# Designing a Nanobody Against a Bacterial VOC Domain Protein

The target is a bacterial protein containing a VOC domain. Its binding site spans strands bearing His77, Arg106 and Phe116, loops bearing Met101, Pro103 and Arg110, and helices bearing Arg39, Met64 and Arg67.

Target sequence: MIKGIGHIALAVRDIEGVAAALCRTIGLPLPPIKTFPERRMKVALVEVGPVQLELLEDLSETGMIARHVAAHGNSIHHFCLITDAIDADLQELKQREVPLMDPVPREGLRGKRIAFISPELLKGIPIELSDP

The binder is a nanobody of 120 residues.

Starting sequence: QVQLQESGGGLVQPGGSLRLSCTASESLDSINMIGWYRQISGKERELVARIFKVDGIIDYSDSVKGRFTITRDNTKNTVYLQMNSLKRGDTAVYYCNALLVDGDIFEFIWGQGTQVTVSS

Co-folded model of the target and the binder:
């Protein structure tokens, strides 16, 4: 069953400036900005209660996050819902003919099983399902 | 970036057949989902058929089940849509669409579209 929001992923340019402005404005500690060269990505995780705001900036001007920002500006890329029964949830969604990007779970970047619901469902907003 | 090239559209009479082709610039094994959407004039794009890399799972929209068949040829990096028993309501621009995934990040790639017109 859905247990809550795990994270909201934000695709940005100027992750340092965005993280600073956000954290100053809402009064949260500025997180470290981590670079993952193998993924060509900078990441900052802003903790807001039990939910992470996951800021993502591409190191490459031609990567997927960079292309997303070029097309949409700094924007929400997706949000993640935590489920304790991802296999059963996907089977039920398939039976209801809900559009899925992932018809079966796969390993996500956090070592948890994930599956995306197609952005077709919300007319442009993708939903990630994740194990706890 | 992966590129998609559609072909095979055209004018056909009701009851006729067409086969659409979509060739990807990279191996189909690097593409998590590939298929066809269509846009009927004045309406939103809608799913026609798609193949997922995982287990070869195939989805068809209800309006085309039994009439359309999607297949893939990995050696040619090409996906085909065989459209039989065509109806005037199948008139649309048909777009090839591919899903690329990298962990929690994804991207949809669209072809430029090919026109299918069903008219007597």

The structures here are computed rather than measured, so read every effect on binding as a prediction. Residues are numbered sequentially along each chain, without an antibody numbering scheme. Each design mutates the baseline, the best binder so far.

## 1. Phe52Lys + Asp102Ala

Problem: The binder's Phe52, in CDR2, rests against the target's Met101 and Pro103. Its Asp102, in CDR3, forms a salt bridge with target Arg39 and touches Met64. True or false: Phe52Lys + Asp102Ala would cost the binder some predicted binding.

Solution: True, the predicted loss is large, and the baseline stays. The binder cannot be placed reliably on the target. Adding charge at a nonpolar contact and removing a salt bridge could each hurt, but their effects cannot be separated here.

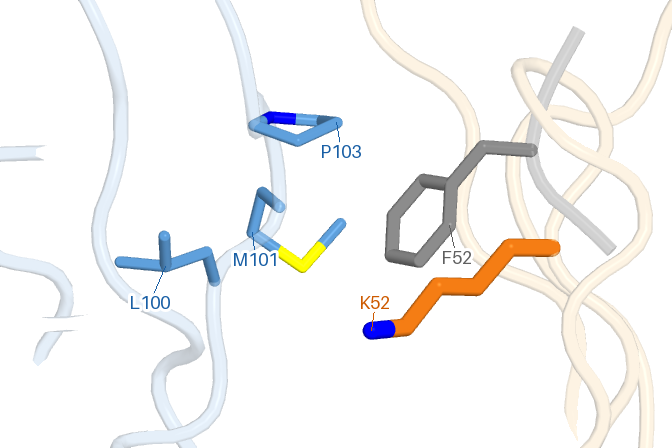
Phe52Lys beside target Leu100, Met101 and Pro103, with the old side chain gray, the new one orange and target residues blue. Here and below, any dashes link polar atoms that lie close in one sampled model; only those that persist from model to model count as bonds in the text.

## 2. Asp104Glu

Problem: Asp104, in the binder's CDR3, touches target Leu109 and pairs with Arg110, while lying near the like-charged Glu128. Is this binder improved by Asp104Glu?

Solution: It appears so: predicted binding improves, and this becomes the baseline. Glutamate keeps those contacts and also lies against target His78, Phe116 and Glu128. Its extra methylene probably fills the site better, outweighing repulsion from Glu128 and now Glu54. Elsewhere, binder Arg50 gains a hydrogen bond to the backbone of target Leu100.

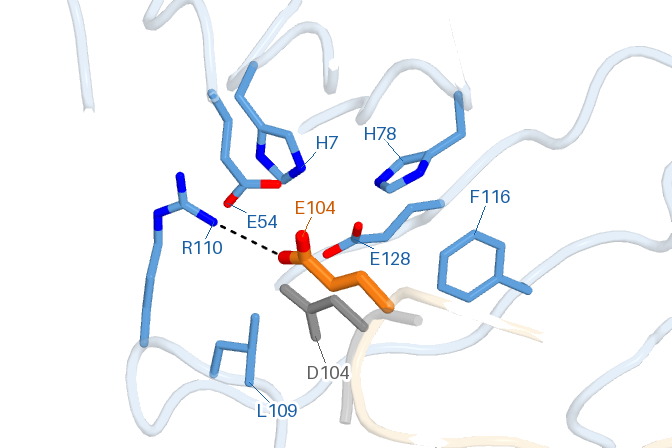
Asp104Glu among target Glu54, His78, Leu109, Arg110, Phe116 and Glu128.

## 3. Ile105Leu + Phe106Leu

Problem: In CDR3, Ile105 nestles among target Leu56, Met64, Ile65 and His77, while Phe106 meets His77, Met101, Phe116, Pro119 and Pro126. If we introduce Ile105Leu + Phe106Leu, what happens to binding?

Solution: Predicted binding falls sharply, so both mutations are dropped. Leu105 retains only Ile65. Leu106 keeps Phe116 and Pro126 and makes a backbone hydrogen bond to His77, but loses Met101 and Pro119. Both positions remain hydrophobic, which suggests that shape matters at one or both.

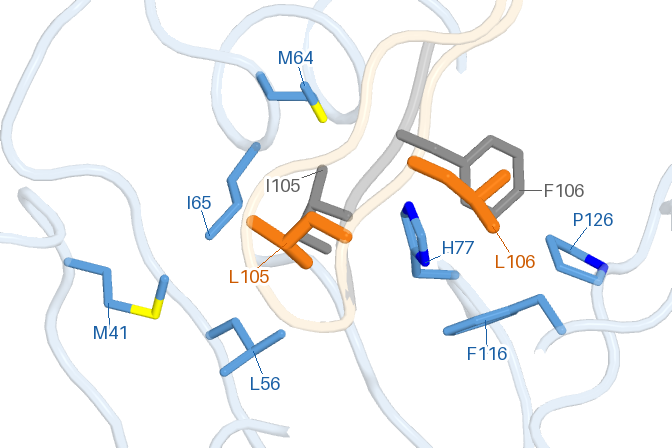
Ile105Leu + Phe106Leu near target Leu56, Met64, Ile65, His77, Phe116 and Pro126.

## 4. Leu99Tyr

Problem: The binder's Leu99, in CDR3, leans on target Met101. In brief, what is the expected effect of Leu99Tyr on binding?

Solution: It is expected to diminish binding, and the baseline stands. Tyrosine keeps Met101 and adds hydrogen bonds to the target's Asp102 and Arg106. These contacts do not explain the decline, a reminder that extra hydrogen bonds guarantee nothing.

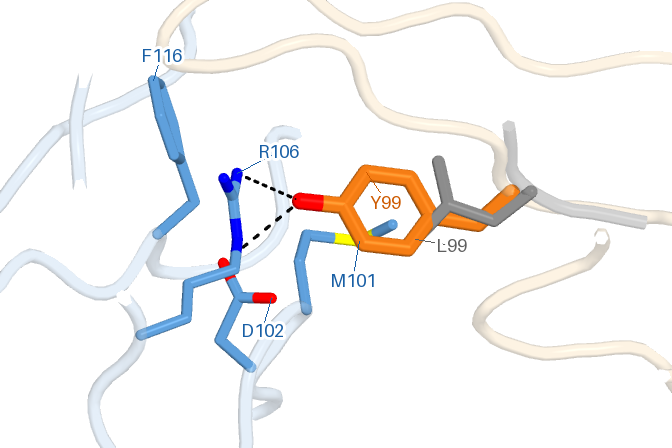
Leu99Tyr with target Met101, Asp102, Arg106 and Phe116.

## 5. Gly103Leu

Problem: Gly103, in CDR3, hydrogen-bonds through its backbone to target Arg106. True or false: Gly103Leu would weaken predicted binding.

Solution: False; predicted binding is about the same, and the baseline is unchanged. Leucine preserves the backbone bond and reaches target Arg39, Gly108 and Leu109, so there seems to be room for a side chain. Binder Arg50 loses its bond to target Leu100, perhaps offsetting any gain.

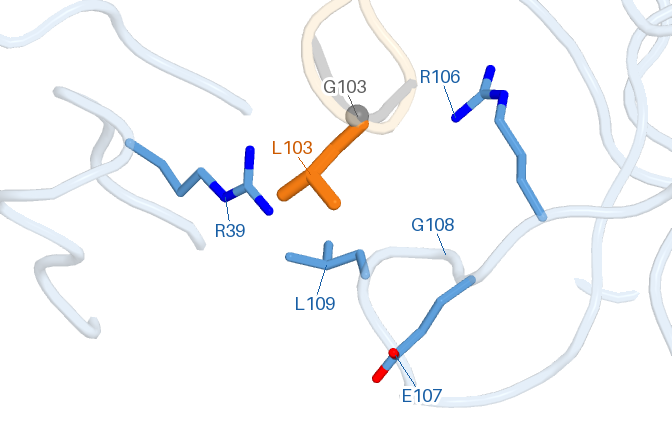
Gly103Leu near target Arg39, Arg106, Gly108 and Leu109.

## 6. Gly103Arg

Problem: The baseline still has Gly103, with its backbone bond to target Arg106. Does Gly103Arg improve this binder?

Solution: It appears not; predicted binding worsens greatly, and glycine stays. Arginine keeps the backbone bond and touches target Leu109 and Arg39, but brings its positive charge close to that of Arg39. Since leucine is tolerated, repulsion is a likelier cause than bulk.

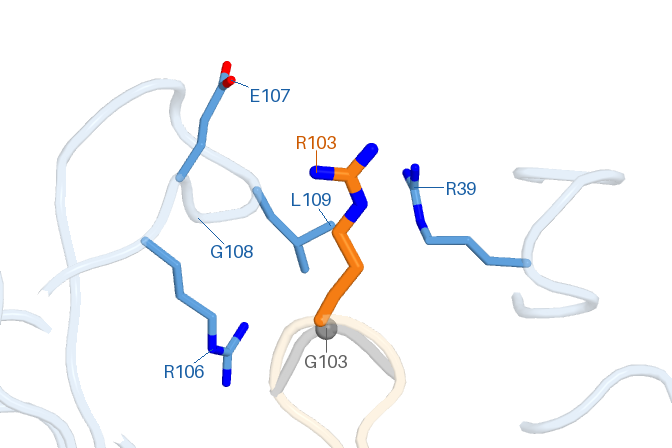
Gly103Arg near target Arg39, Arg106 and Leu109.

## 7. Glu107Lys

Problem: Glu107, in CDR3, lies along target Met64 and forms a salt bridge with Arg67. Suppose we introduce Glu107Lys: how does binding respond?

Solution: Predicted binding drops steeply, and the mutation is discarded. No dependable arrangement of the complex emerges. Reversing the charge presumably turns attraction to Arg67 into repulsion.

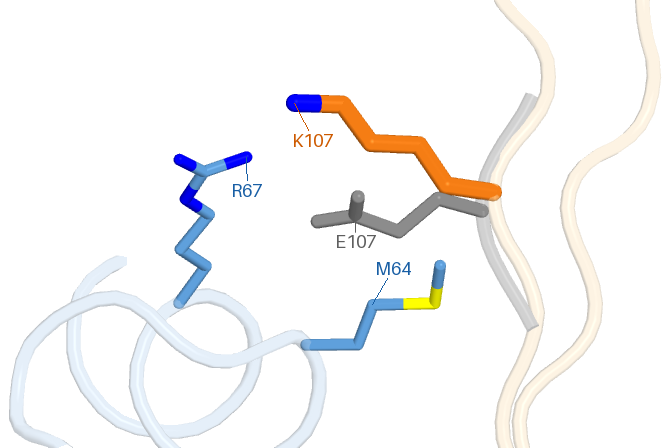
Glu107Lys beside target Met64 and Arg67.

## 8. Asn32His

Problem: Asn32, in the binder's CDR1, makes no consistent contact with the target. What effect should we expect from Asn32His?

Solution: It is expected to enhance binding, and it joins the baseline. Histidine hydrogen-bonds to the target's Asp102 and the backbone of Met101, probably because its ring reaches partners that asparagine cannot. Binder Val101 also gains contact with target Arg106. The gain comes even though binder Glu104 loses its salt bridge to Arg110 and some packing.

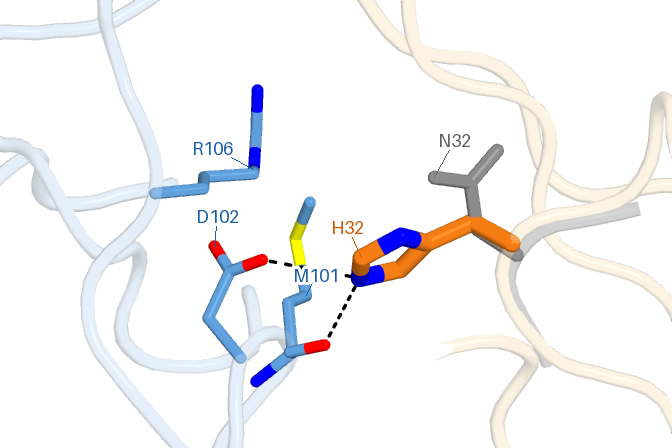
Asn32His with target Met101, Asp102 and Arg106.

## 9. Arg50Asp

Problem: Arg50, in CDR2, hydrogen-bonds to the backbone of target Leu100. True or false: Arg50Asp would sacrifice some predicted binding.

Solution: True, and the predicted loss is large, so Arg50 remains. Aspartate finds no lasting partner on the target. It is probably too short, and it cannot donate a hydrogen bond to a backbone carbonyl as arginine can.

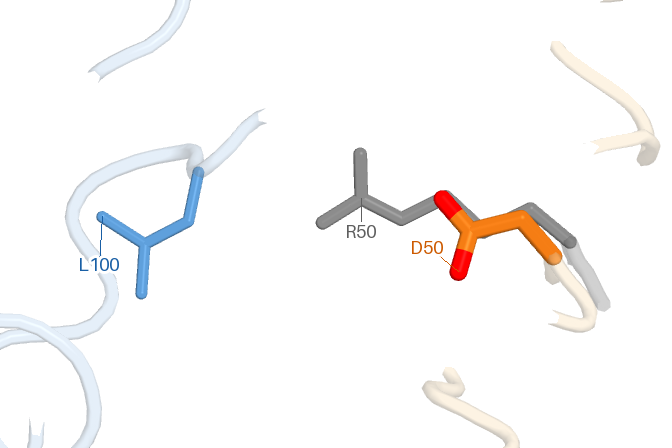
Arg50Asp near target Leu100.

## 10. Val101Ala

Problem: The binder's Val101, in CDR3, sits against target Arg106. Is the binder better with Val101Ala?

Solution: It appears not; predicted binding worsens, and valine is kept. Alanine only grazes Arg106, and binder Leu100 loses contact with target Met64. Valine's branches likely supply useful packing against the long arginine side chain.

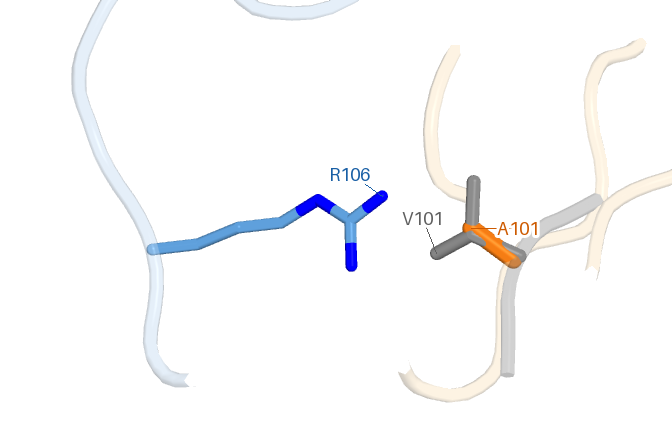
Val101Ala beside target Arg106.

## 11. Arg50Ser + Leu99Thr

Problem: Binder Arg50 bonds to the backbone of target Leu100, and binder Leu99 touches target Met101. What happens to binding with Arg50Ser + Leu99Thr?

Solution: Predicted binding decreases, and the baseline holds. Thr99 still meets Met101, but Ser50 makes no stable contact, and the binder's framework Tyr37 loses a hydrogen bond to target Glu120. Losing arginine's reach would fit the Arg50Asp result, although threonine may share the blame.

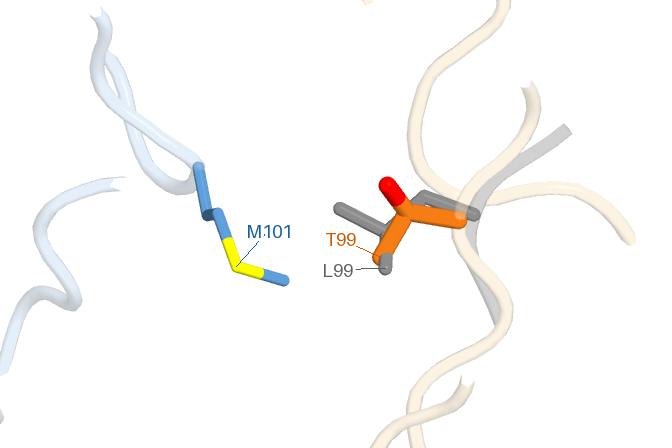
Leu99Thr beside target Met101.

## 12. Phe52Met

Problem: In the current baseline, Phe52 of CDR2 rests on target Pro103. In short, how is Phe52Met expected to affect binding?

Solution: It is expected to reduce binding, so it is not carried forward. Methionine still touches Pro103, so no lost partner accounts for the result. A flat aromatic ring may simply fit against proline better than a flexible chain does.

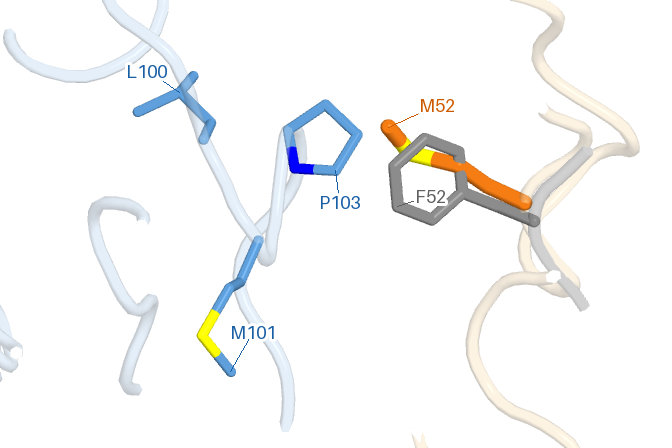
Phe52Met near target Leu100, Met101 and Pro103.

## 13. Phe106Ile

Problem: Phe106, in CDR3, now contacts target His77, Met101, Phe116 and Pro126. True or false: Phe106Ile would lower predicted binding.

Solution: True, predicted binding falls, and phenylalanine stays. Like leucine earlier, isoleucine keeps Phe116 and Pro126 and makes a backbone hydrogen bond to His77, but loses Met101. Binder Leu100 and Glu107 also lose touch with target Met64. The larger aromatic ring seems to span this pocket better.

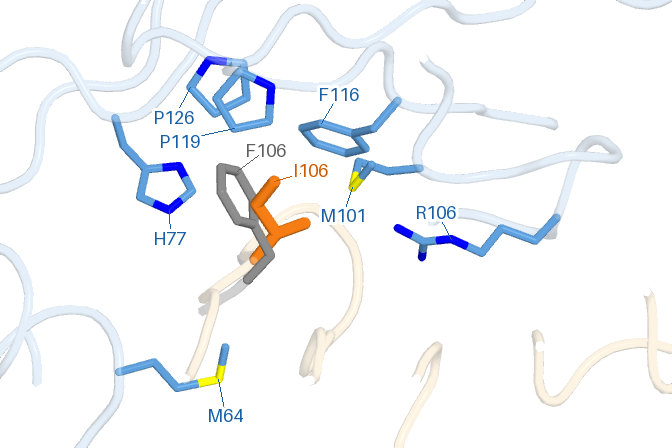
Phe106Ile among target His77, Met101, Phe116, Pro119 and Pro126.

## 14. Phe52Asn

Problem: Binder Phe52 still lies against target Pro103. Would Phe52Asn make a better binder?

Solution: Apparently not; predicted binding is far worse, and the baseline is retained. Asparagine touches Pro103, but binder Ile57 no longer does, and binder Arg50 trades its bond to target Leu100 for a salt bridge with Glu120. The larger drop than with methionine suggests that a small polar group suits this nonpolar surface especially poorly.

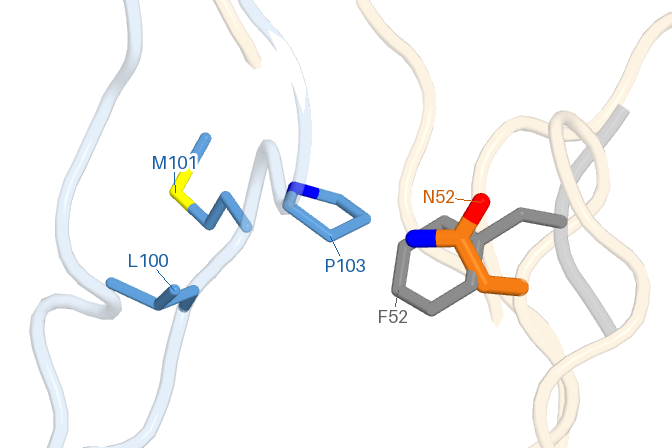
Phe52Asn near target Leu100, Met101 and Pro103.

## 15. Leu100Val + Gly103Trp

Problem: In the binder's CDR3, Leu100 touches target Met64, and Gly103 makes its backbone bond to target Arg106. If we introduce Leu100Val + Gly103Trp, what becomes of binding?

Solution: Predicted binding increases, giving a new baseline. Val100 keeps Met64. Trp103 retains the backbone bond, spreads across target Phe36, Arg39, Met41, Gly108 and Leu109, and hydrogen-bonds to the Gly108 backbone. Binder Glu104 also regains its salt bridge to Arg110. The broad, uncharged ring may help by reaching surface that leucine misses, but neither mutation is tested alone, so the credit belongs to the pair.

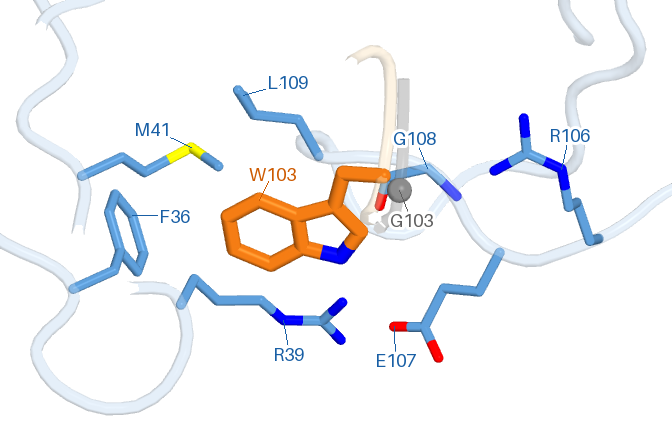
Gly103Trp among target Phe36, Arg39, Met41, Arg106, Gly108 and Leu109.

## What the target asks of a binder

The best design overall carries Asn32His + Leu100Val + Gly103Trp + Asp104Glu. It is predicted to bind far better than the starting nanobody, and its modeled interface is confident.

Final sequence: QVQLQESGGGLVQPGGSLRLSCTASESLDSIHMIGWYRQISGKERELVARIFKVDGIIDYSDSVKGRFTITRDNTKNTVYLQMNSLKRGDTAVYYCNALVVDWEIFEFIWGQGTQVTVSS

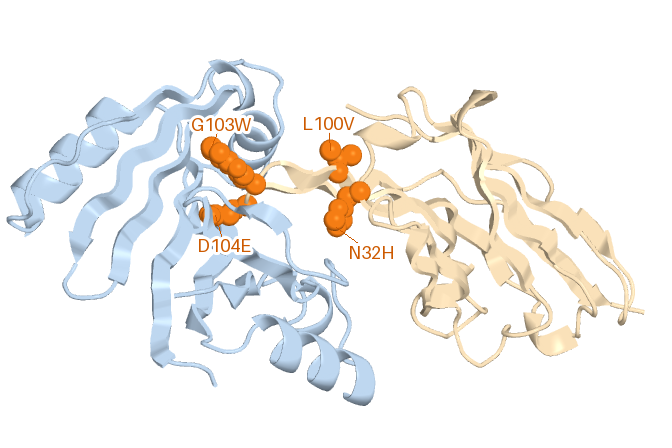
The final complex, with the target pale blue, the binder pale orange and side chains that differ from the start as orange spheres.

CDR3 carries most of the interface. The predictions favor a hydrophobic core of Ile105 against target Leu56, Met64 and Ile65, and aromatic Phe106 between target His77, Met101 and Phe116. They also favor keeping Leu99 against target Met101 and Val101 against target Arg106. Position 103 has room for a large uncharged side chain, with tryptophan favored in combination with Val100.

Around this core, the binder's acidic residues meet the target's arginines: Asp102 with Arg39, Glu104 with Arg110 and Glu107 with Arg67. Along the target's Leu100 to Pro103 loop, the predictions favor histidine at binder position 32 and arginine at 50 for hydrogen bonding, and an aromatic ring at 52.

They disfavor positive charge at binder positions 103 and 107, short side chains at 50 and 101, tyrosine at 99, and replacing either Phe52 or Phe106 with a nonaromatic residue.